# Tuning a minibinder against a bacterial thioesterase

The target was the bacterial Tol-Pal system-associated acyl-CoA thioesterase. Its binding site combined an exposed β-strand edge with a neighboring helix.

Target sequence: MHEISYRIYYEDTDSGGVVYHANYLKFAERARTDFLRSVGITQSTLAKEQGILFVVRYIEMDLLKGAKLDDMLNIKTNIDKMSGASMVMSQTISTRENLLCKITVKVACVNGDITPVRIPKEIKERFSVQG

Starting 65-residue minibinder: SKNKYEEMYVEVEQDEDGHIKLRIRFPGLTDKQVIELIEYILADSDPGKAQERVEEFLKKYLKLQ

The predicted pose of the binder on its target:
């Protein structure tokens, strides 16, 4: 399980002071990026050195309650399942008081032609240490 | 028997309390492309128009007939 915090700024909100709905997926993507970094994986380096990247195959988002300006969000990321070429991650976005958003995402490991390739063993091993 | 368009779907729902449920399956989009799509379909925080915007995106981006 990996966690990050993010504070809501004016740029994140509409004129009514409520966070734009699509921004929750931006926060989730940042959290997945930081999760990879926390286990030593930089996506640009992975592409340059191994010619592979992760693409999204599936997203489910349940937006239950909106965030407001100045809210401090906690974004949690877990790997629910890992296969040879894909993984399923679950993410939550919450404040201290409320669960705001639940996200499930399936990503696939692909080459430059967007053809599925196996997740390298050394990458799989990095996630098993995260415990 | 399957083609790539049959494996893709988009579903957007909003309940009476304003909760939004979004479910999308892709042939394979980068996170940047996914965010662009979601911004397009959920523009102005008005999920009631999301279905129309999904259809516009599919016609334009994926060239479906």
């Amino acid at each position: 399980m990996h966690e990050i915090s993010y504070r809501i700024y004016y740029e994140d909100t509409d004129s009514g002071g409520v966070v734009y709905h699509a921004n929750y997926l931006k926060f989730a993507e940042r959290a997945r990026t930081d999760f990879l970094r926390s286990v030593g994986i930089t996506q640009s380096t992975l592409a340059k050195e191994q010619g592979i990247l992760f693409v999204v195959r599936y997203i489910e988002m349940d937006l239950l309650k909106g965030a407001k300006l100045d809210d401090m969000l906690n974004i949690k990321t877990n790997i629910d399942k890992m296969s040879g070429a894909s993984m399923v991650m679950s993410q939550t976005i919450s404040t201290r008081e409320n669960l705001l958003c639940k996200i499930t995402v399936k990503v696939a490991c692909v080459n430059g032609d967007i053809t599925p390739v196996r997740i390298p063993k050394e990458i799989k091993e990095r996630f098993s240490v995260q415990g | 028997s399957k083609n790539k368009y049959e494996e893709m779907y988009v579903e957007v729902e909003q309940d009476e309390d304003g909760h939004i449920k979004l479910r999308i399956r892709f042939p394979g989009l980068t996170d940047k492309q996914v965010i662009e799509l979601i911004e397009y379909i959920l523009a102005d925080s008005d999920p009631g128009k999301a279905q129309e915007r999904v259809e516009e995106f599919l016609k334009k981006y994926l060239k479906l007939q």

The binder's second strand and following loop ran along target Val56 to Leu64, while its first helix lay against target His21 to Arg32. All structures and binding outcomes here were computed, not measured. Each mutant was made from, and compared with, the best design so far.

## 1. I20P+L22I+P27I+E39A

The binder's Ile20 and Leu22 paired with target Leu63 and Met61, loop residue Pro27 hydrogen-bonded to target Arg57, and helical Glu39 formed a salt bridge with target Lys26. Replacing all four was predicted to be damaging. No reliable binding arrangement emerged, perhaps because proline lacks the amide hydrogen used in strand pairing, though no mutation was tested alone.

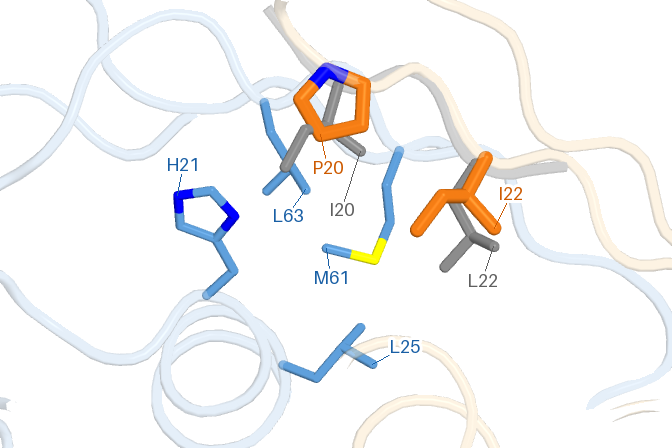
I20P and L22I near target His21, Met61 and Leu63, with old side chains gray, new ones orange and target residues blue. Here and below, any dashes link polar atoms that lie close in one sampled model; the text follows the consensus of the predictions, so the two can differ.

## 2. I24D

Binder strand residue Ile24 paired with the backbone of target Ile59. Aspartate was expected to reduce affinity. The binder's placement became uncertain, plausibly because burying a charge beside a hydrophobic residue is costly.

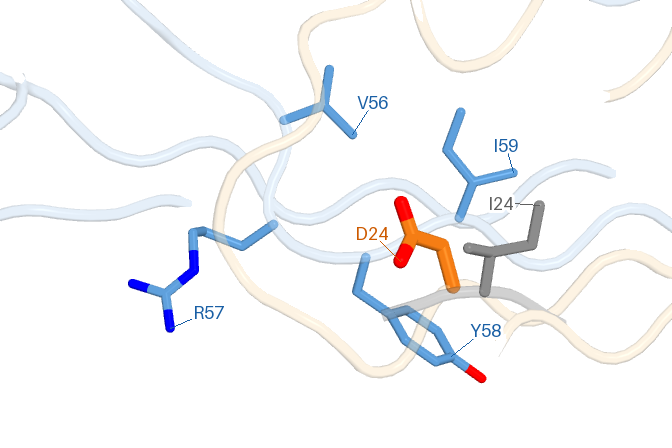
I24D laid onto the earlier design's pose, beside target Val56 to Ile59.

## 3. R23V+G28I+L29V+V34W

On the binder's strand, Arg23 touched target Glu60. Its loop residue Gly28 grazed target Val55 to Arg57 and Ile114, while Leu29 and helical Val34 met target Val56. This mutant was predicted to be damaging and found no dependable fit. Bulk at positions 28 and 34 may have crowded the interface.

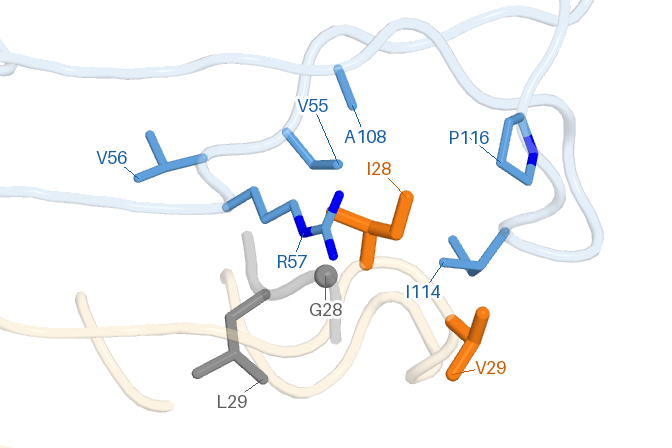
G28I and L29V near target Val55, Val56, Arg57 and Ile114.

## 4. I24W+F26Y

Binder Ile24 paired with target Ile59, and Phe26 in the adjoining loop rested against target Val56 and Arg57. Enlarging both was expected to reduce affinity. The complex could not be modelled confidently, suggesting limited room for these aromatic rings.

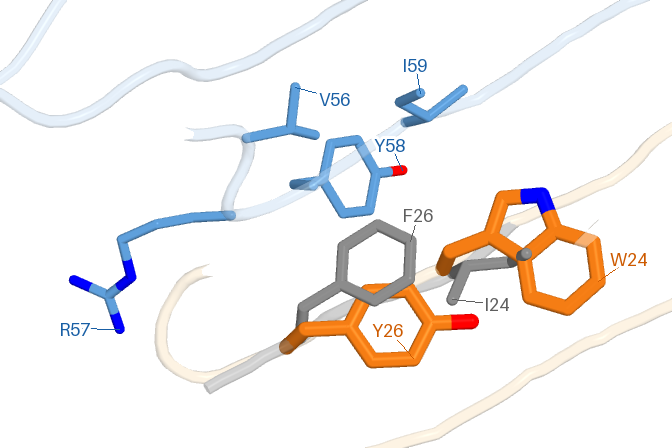
I24W and F26Y beside target Val56 to Ile59.

## 5. I24M

In the still unchanged starting design, Ile24 held target Ile59 through the backbone. Methionine was predicted to be advantageous and was carried forward. It preserved the pairing and also nestled against Ile59, probably helped by its flexible hydrophobic side chain. Binder Phe26 meanwhile lost its packing against target Arg57.

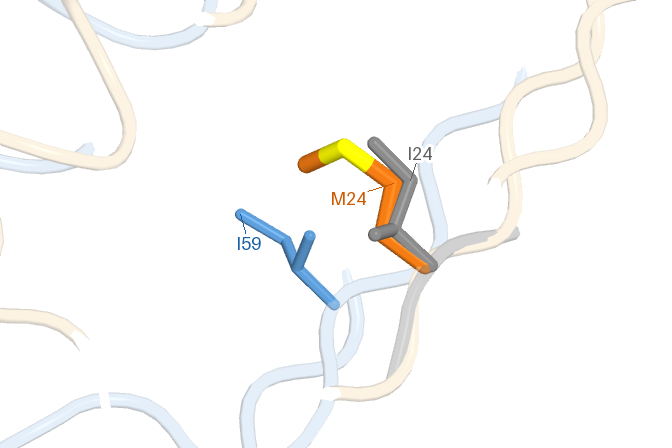
I24M beside target Ile59.

## 6. P27R

The backbone of binder Pro27 hydrogen-bonded to target Arg57. Arginine was predicted to be tolerated, without benefit, and was not kept. The bond survived, presumably because it did not depend on the loop residue's side chain.

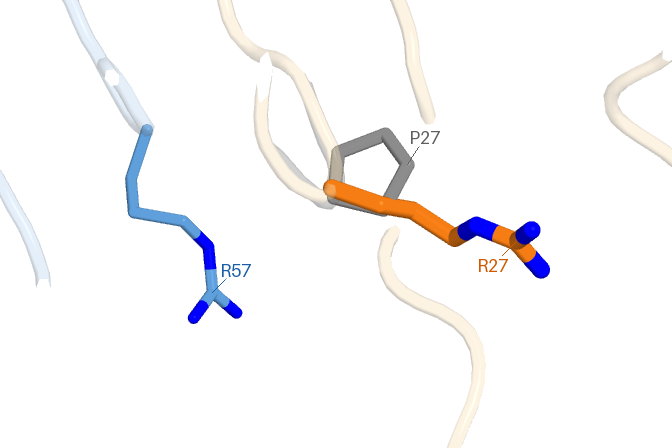
P27R beside target Arg57.

## 7. F26L

Binder Phe26 now met target Arg57 through backbone pairing. Expected to enhance affinity, the leucine mutant became the best design so far. Leu26 kept the pairing and restored packing against Arg57, although binder Arg25 lost its packing against target Tyr58. The smaller side chain may have fitted the loop more comfortably.

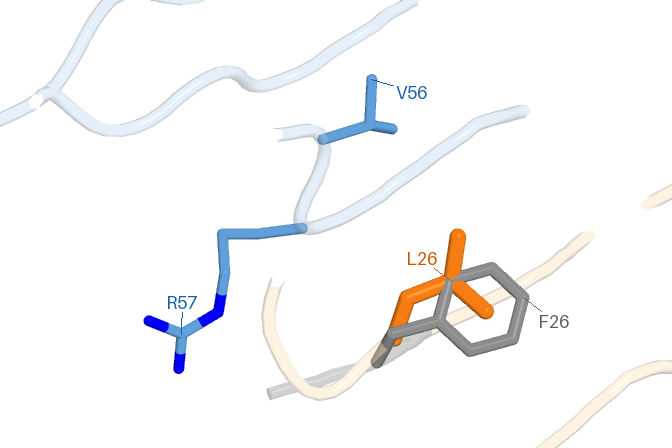
F26L near target Val56 and Arg57.

## 8. K21R+V54A

Binder strand residue Lys21 only brushed target Met61 and Asp62, and Val54 in the binder's second helix had no steady target contact. The pair was predicted to be advantageous and was retained. Neither position gained contacts, leaving the cause unclear, although binder His19 regained a hydrogen bond to the backbone of target Leu64.

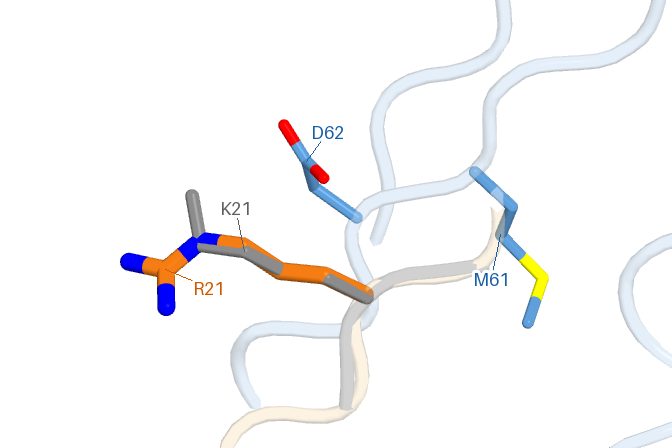
K21R near target Met61 and Asp62.

## 9. E16K

Glu16 sat in a binder loop away from the target. Reversing its charge was expected to leave affinity about the same, so glutamate stayed. Lysine likewise found no partner, which probably explained the indifference.

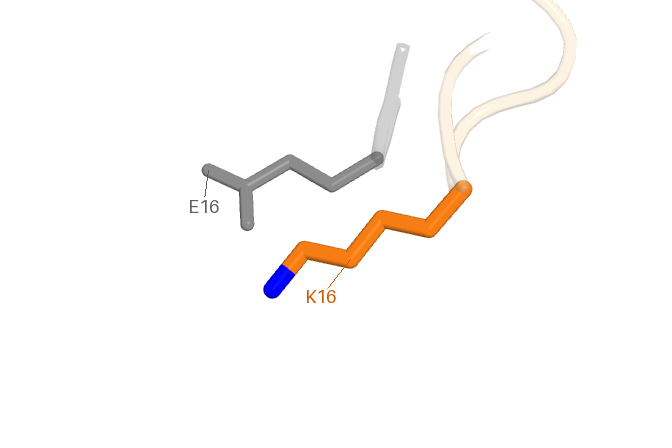
E16K, with no target residue close enough to draw.

## 10. I20V+R21Y+P27A+V34L

Binder Ile20 touched target His21 and Leu63, and binder Val34 touched target Val56. The binder's Arg21 skimmed target Met61 and Asp62, as its Pro27 did target Arg57. The combination was predicted to be severely damaging and was discarded.

Tyr21 gained a hydrogen bond to target Glu60, and Leu34 reached target Ile59. However, binder Leu26 lost a hydrogen bond to target Arg57, and binder Ile35 and Leu42 lost contact with target Leu25 and Ala22, respectively. The local gains may have cost the helix its fit.

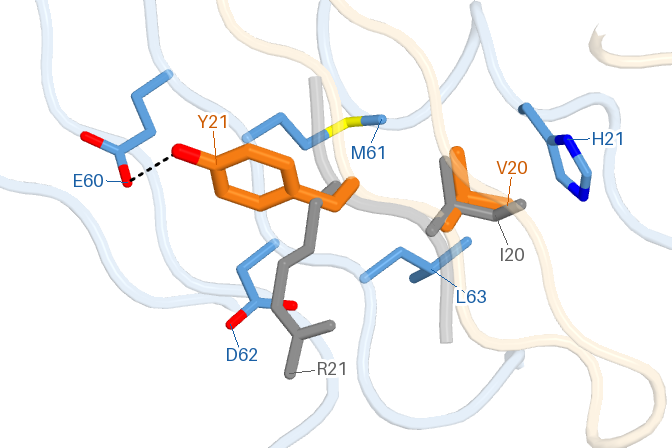
I20V and R21Y near target His21 and Glu60 to Leu63.

## 11. R25N

Arg25, ending the binder's second strand, made only glancing contact with target Arg57 and Tyr58. Asparagine was predicted to be tolerated, with no advantage, and was not adopted. It was equally peripheral. Binder Arg21 gained a salt bridge to target Asp62 while binder Leu42 lost contact with target Ala22, possibly an even trade.

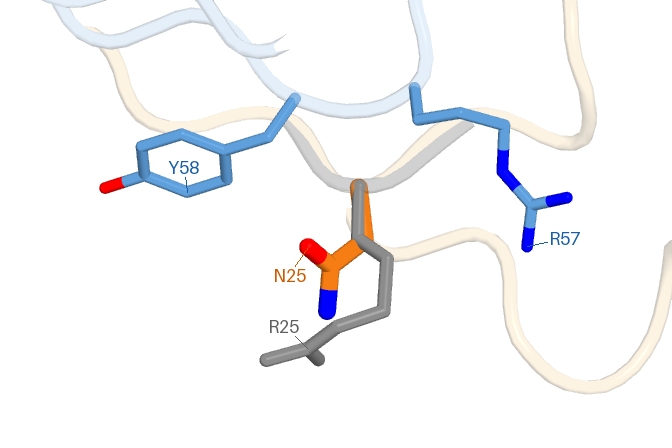
R25N near target Arg57 and Tyr58.

## 12. L22I+M24I+R25N+I38V

Binder Leu22 and Met24 paired with target Met61 and Ile59, while Arg25 remained peripheral. The binder's helical Ile38 touched target Ala22 and Leu25. Together these mutations were expected to enhance affinity, and all were kept.

Ile22 maintained its pairing, the restored Ile24 pressed against target Ile59, and Val38 added target Met61. Asn25 now hydrogen-bonded to target Arg57 and touched Tyr58, though binder Leu26 loosened its hold on Arg57. Since R25N alone had been neutral and methionine had earlier beaten isoleucine, these residues' value probably depended on their neighbors.

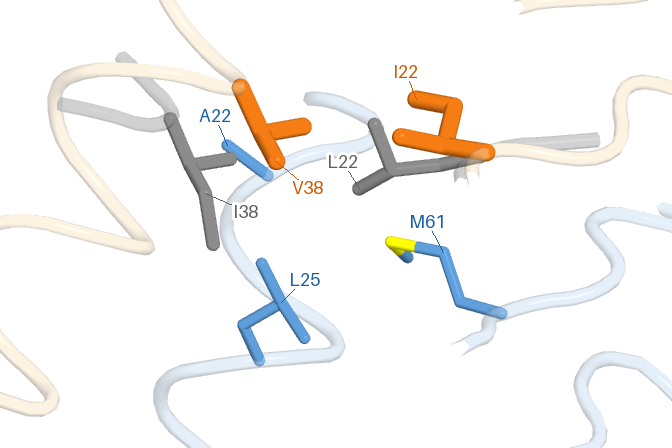
L22I and I38V near target Ala22, Leu25 and Met61.

## 13. R21F+E39G

Binder Arg21 formed salt bridges with target Glu60 and Asp62, as binder Glu39 did with target Lys26. Removing both charges was predicted to be tolerated, but brought no gain and was not retained. Phe21 lay against target Asp62, and Gly39 scarcely reached target Ala22. New contacts from binder Lys4 and Tyr5 to target Tyr58 may have offset the lost bridges.

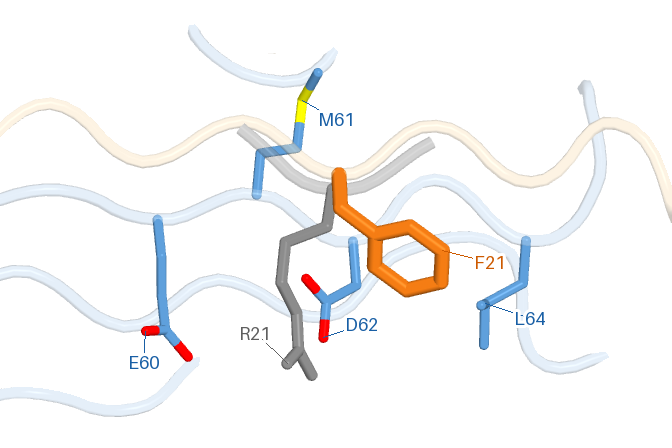
R21F near target Glu60, Met61, Asp62 and Leu64.

## 14. A43K+G48E

Neither Ala43, in a binder loop, nor Gly48, in its second helix, consistently touched the target. This mutant was predicted to be advantageous and became the best design so far. Both new residues stayed off the interface, although binder Arg21 added packing against target Asp62. The contacts explained little; glutamate may have steadied the helix better than glycine.

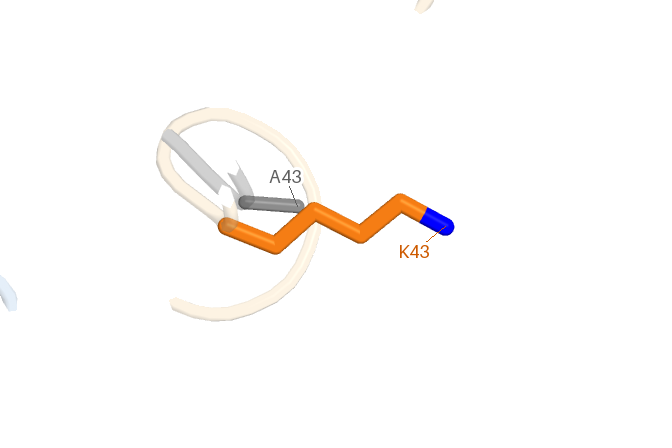
A43K, with no target residue close enough to draw.

## 15. I20K

Binder Ile20 touched target His21 and paired with target Leu63. With lysine, predicted affinity was essentially unchanged, so isoleucine stayed. Lys20 lost His21 but kept both pairing and packing with Leu63, its long aliphatic stem probably standing in for isoleucine.

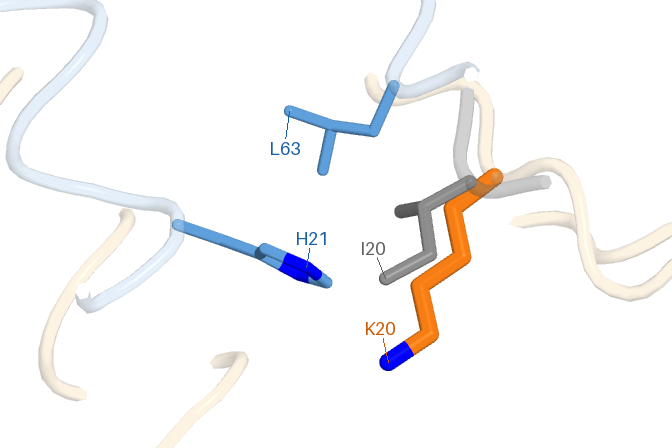
I20K near target His21 and Leu63.

## 16. M8I+S45K

Binder loop residues Met8 and Ser45 had no lasting target contacts. Their replacement was expected to reduce affinity and was rejected. Yet Lys45 formed a salt bridge with target Asp14, and binder Tyr5 reached target Arg57, Tyr58 and Lys106. Binder Arg21 lost packing against target Asp62, but the contacts offered no clear explanation.

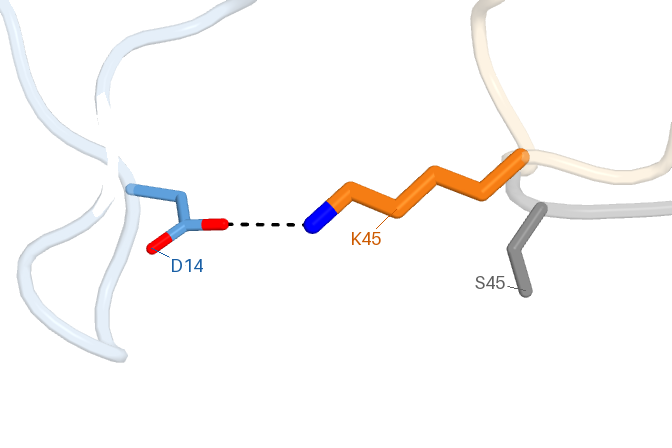
S45K beside target Asp14.

## What this target wants from a binder

Mutant 14 was the overall best, predicted to be far better than the start. It carried K21R+L22I+R25N+F26L+I38V+A43K+G48E+V54A.

Final sequence: SKNKYEEMYVEVEQDEDGHIRIRINLPGLTDKQVIELVEYILKDSDPEKAQERAEEFLKKYLKLQ

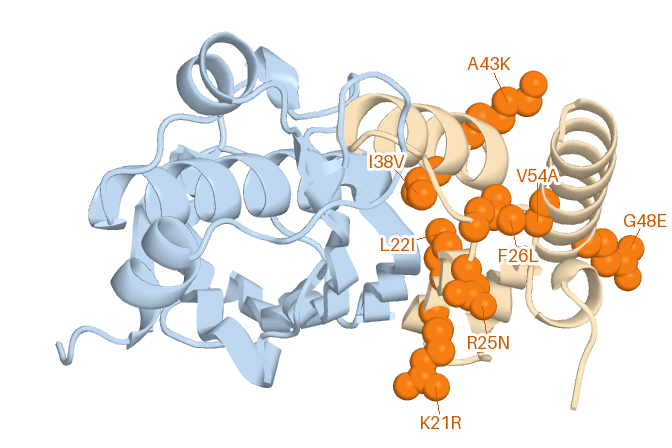
The final complex, with the target pale blue, the binder pale orange and side chains that differ from the start as orange spheres.

The predictions favored backbone pairing from binder positions 20, 22, 24, 26 and 29 to target Leu63, Met61, Ile59, Arg57 and Val56. Medium-sized hydrophobic side chains suited this stretch, notably methionine or isoleucine at 24 and leucine at 26, although 20 also accepted lysine. Between them, Arg21 complemented target Glu60 and Asp62 without being essential, and Asn25 engaged target Arg57 given suitable neighbors.

On the binder's helix, the favored design placed aliphatic residues at 34, 35, 38 and 42 against target Val56, Ile59, Leu25, Ala22 and His21. Its acidic Asp31 and Glu39 met target Arg32 and Lys26.

The predictions disfavored aspartate at binder position 24, along with combinations that put proline in the pairing strand or added bulk at 24, 26, 28 or 34. An extra salt bridge or hydrogen bond was no guarantee of higher predicted affinity.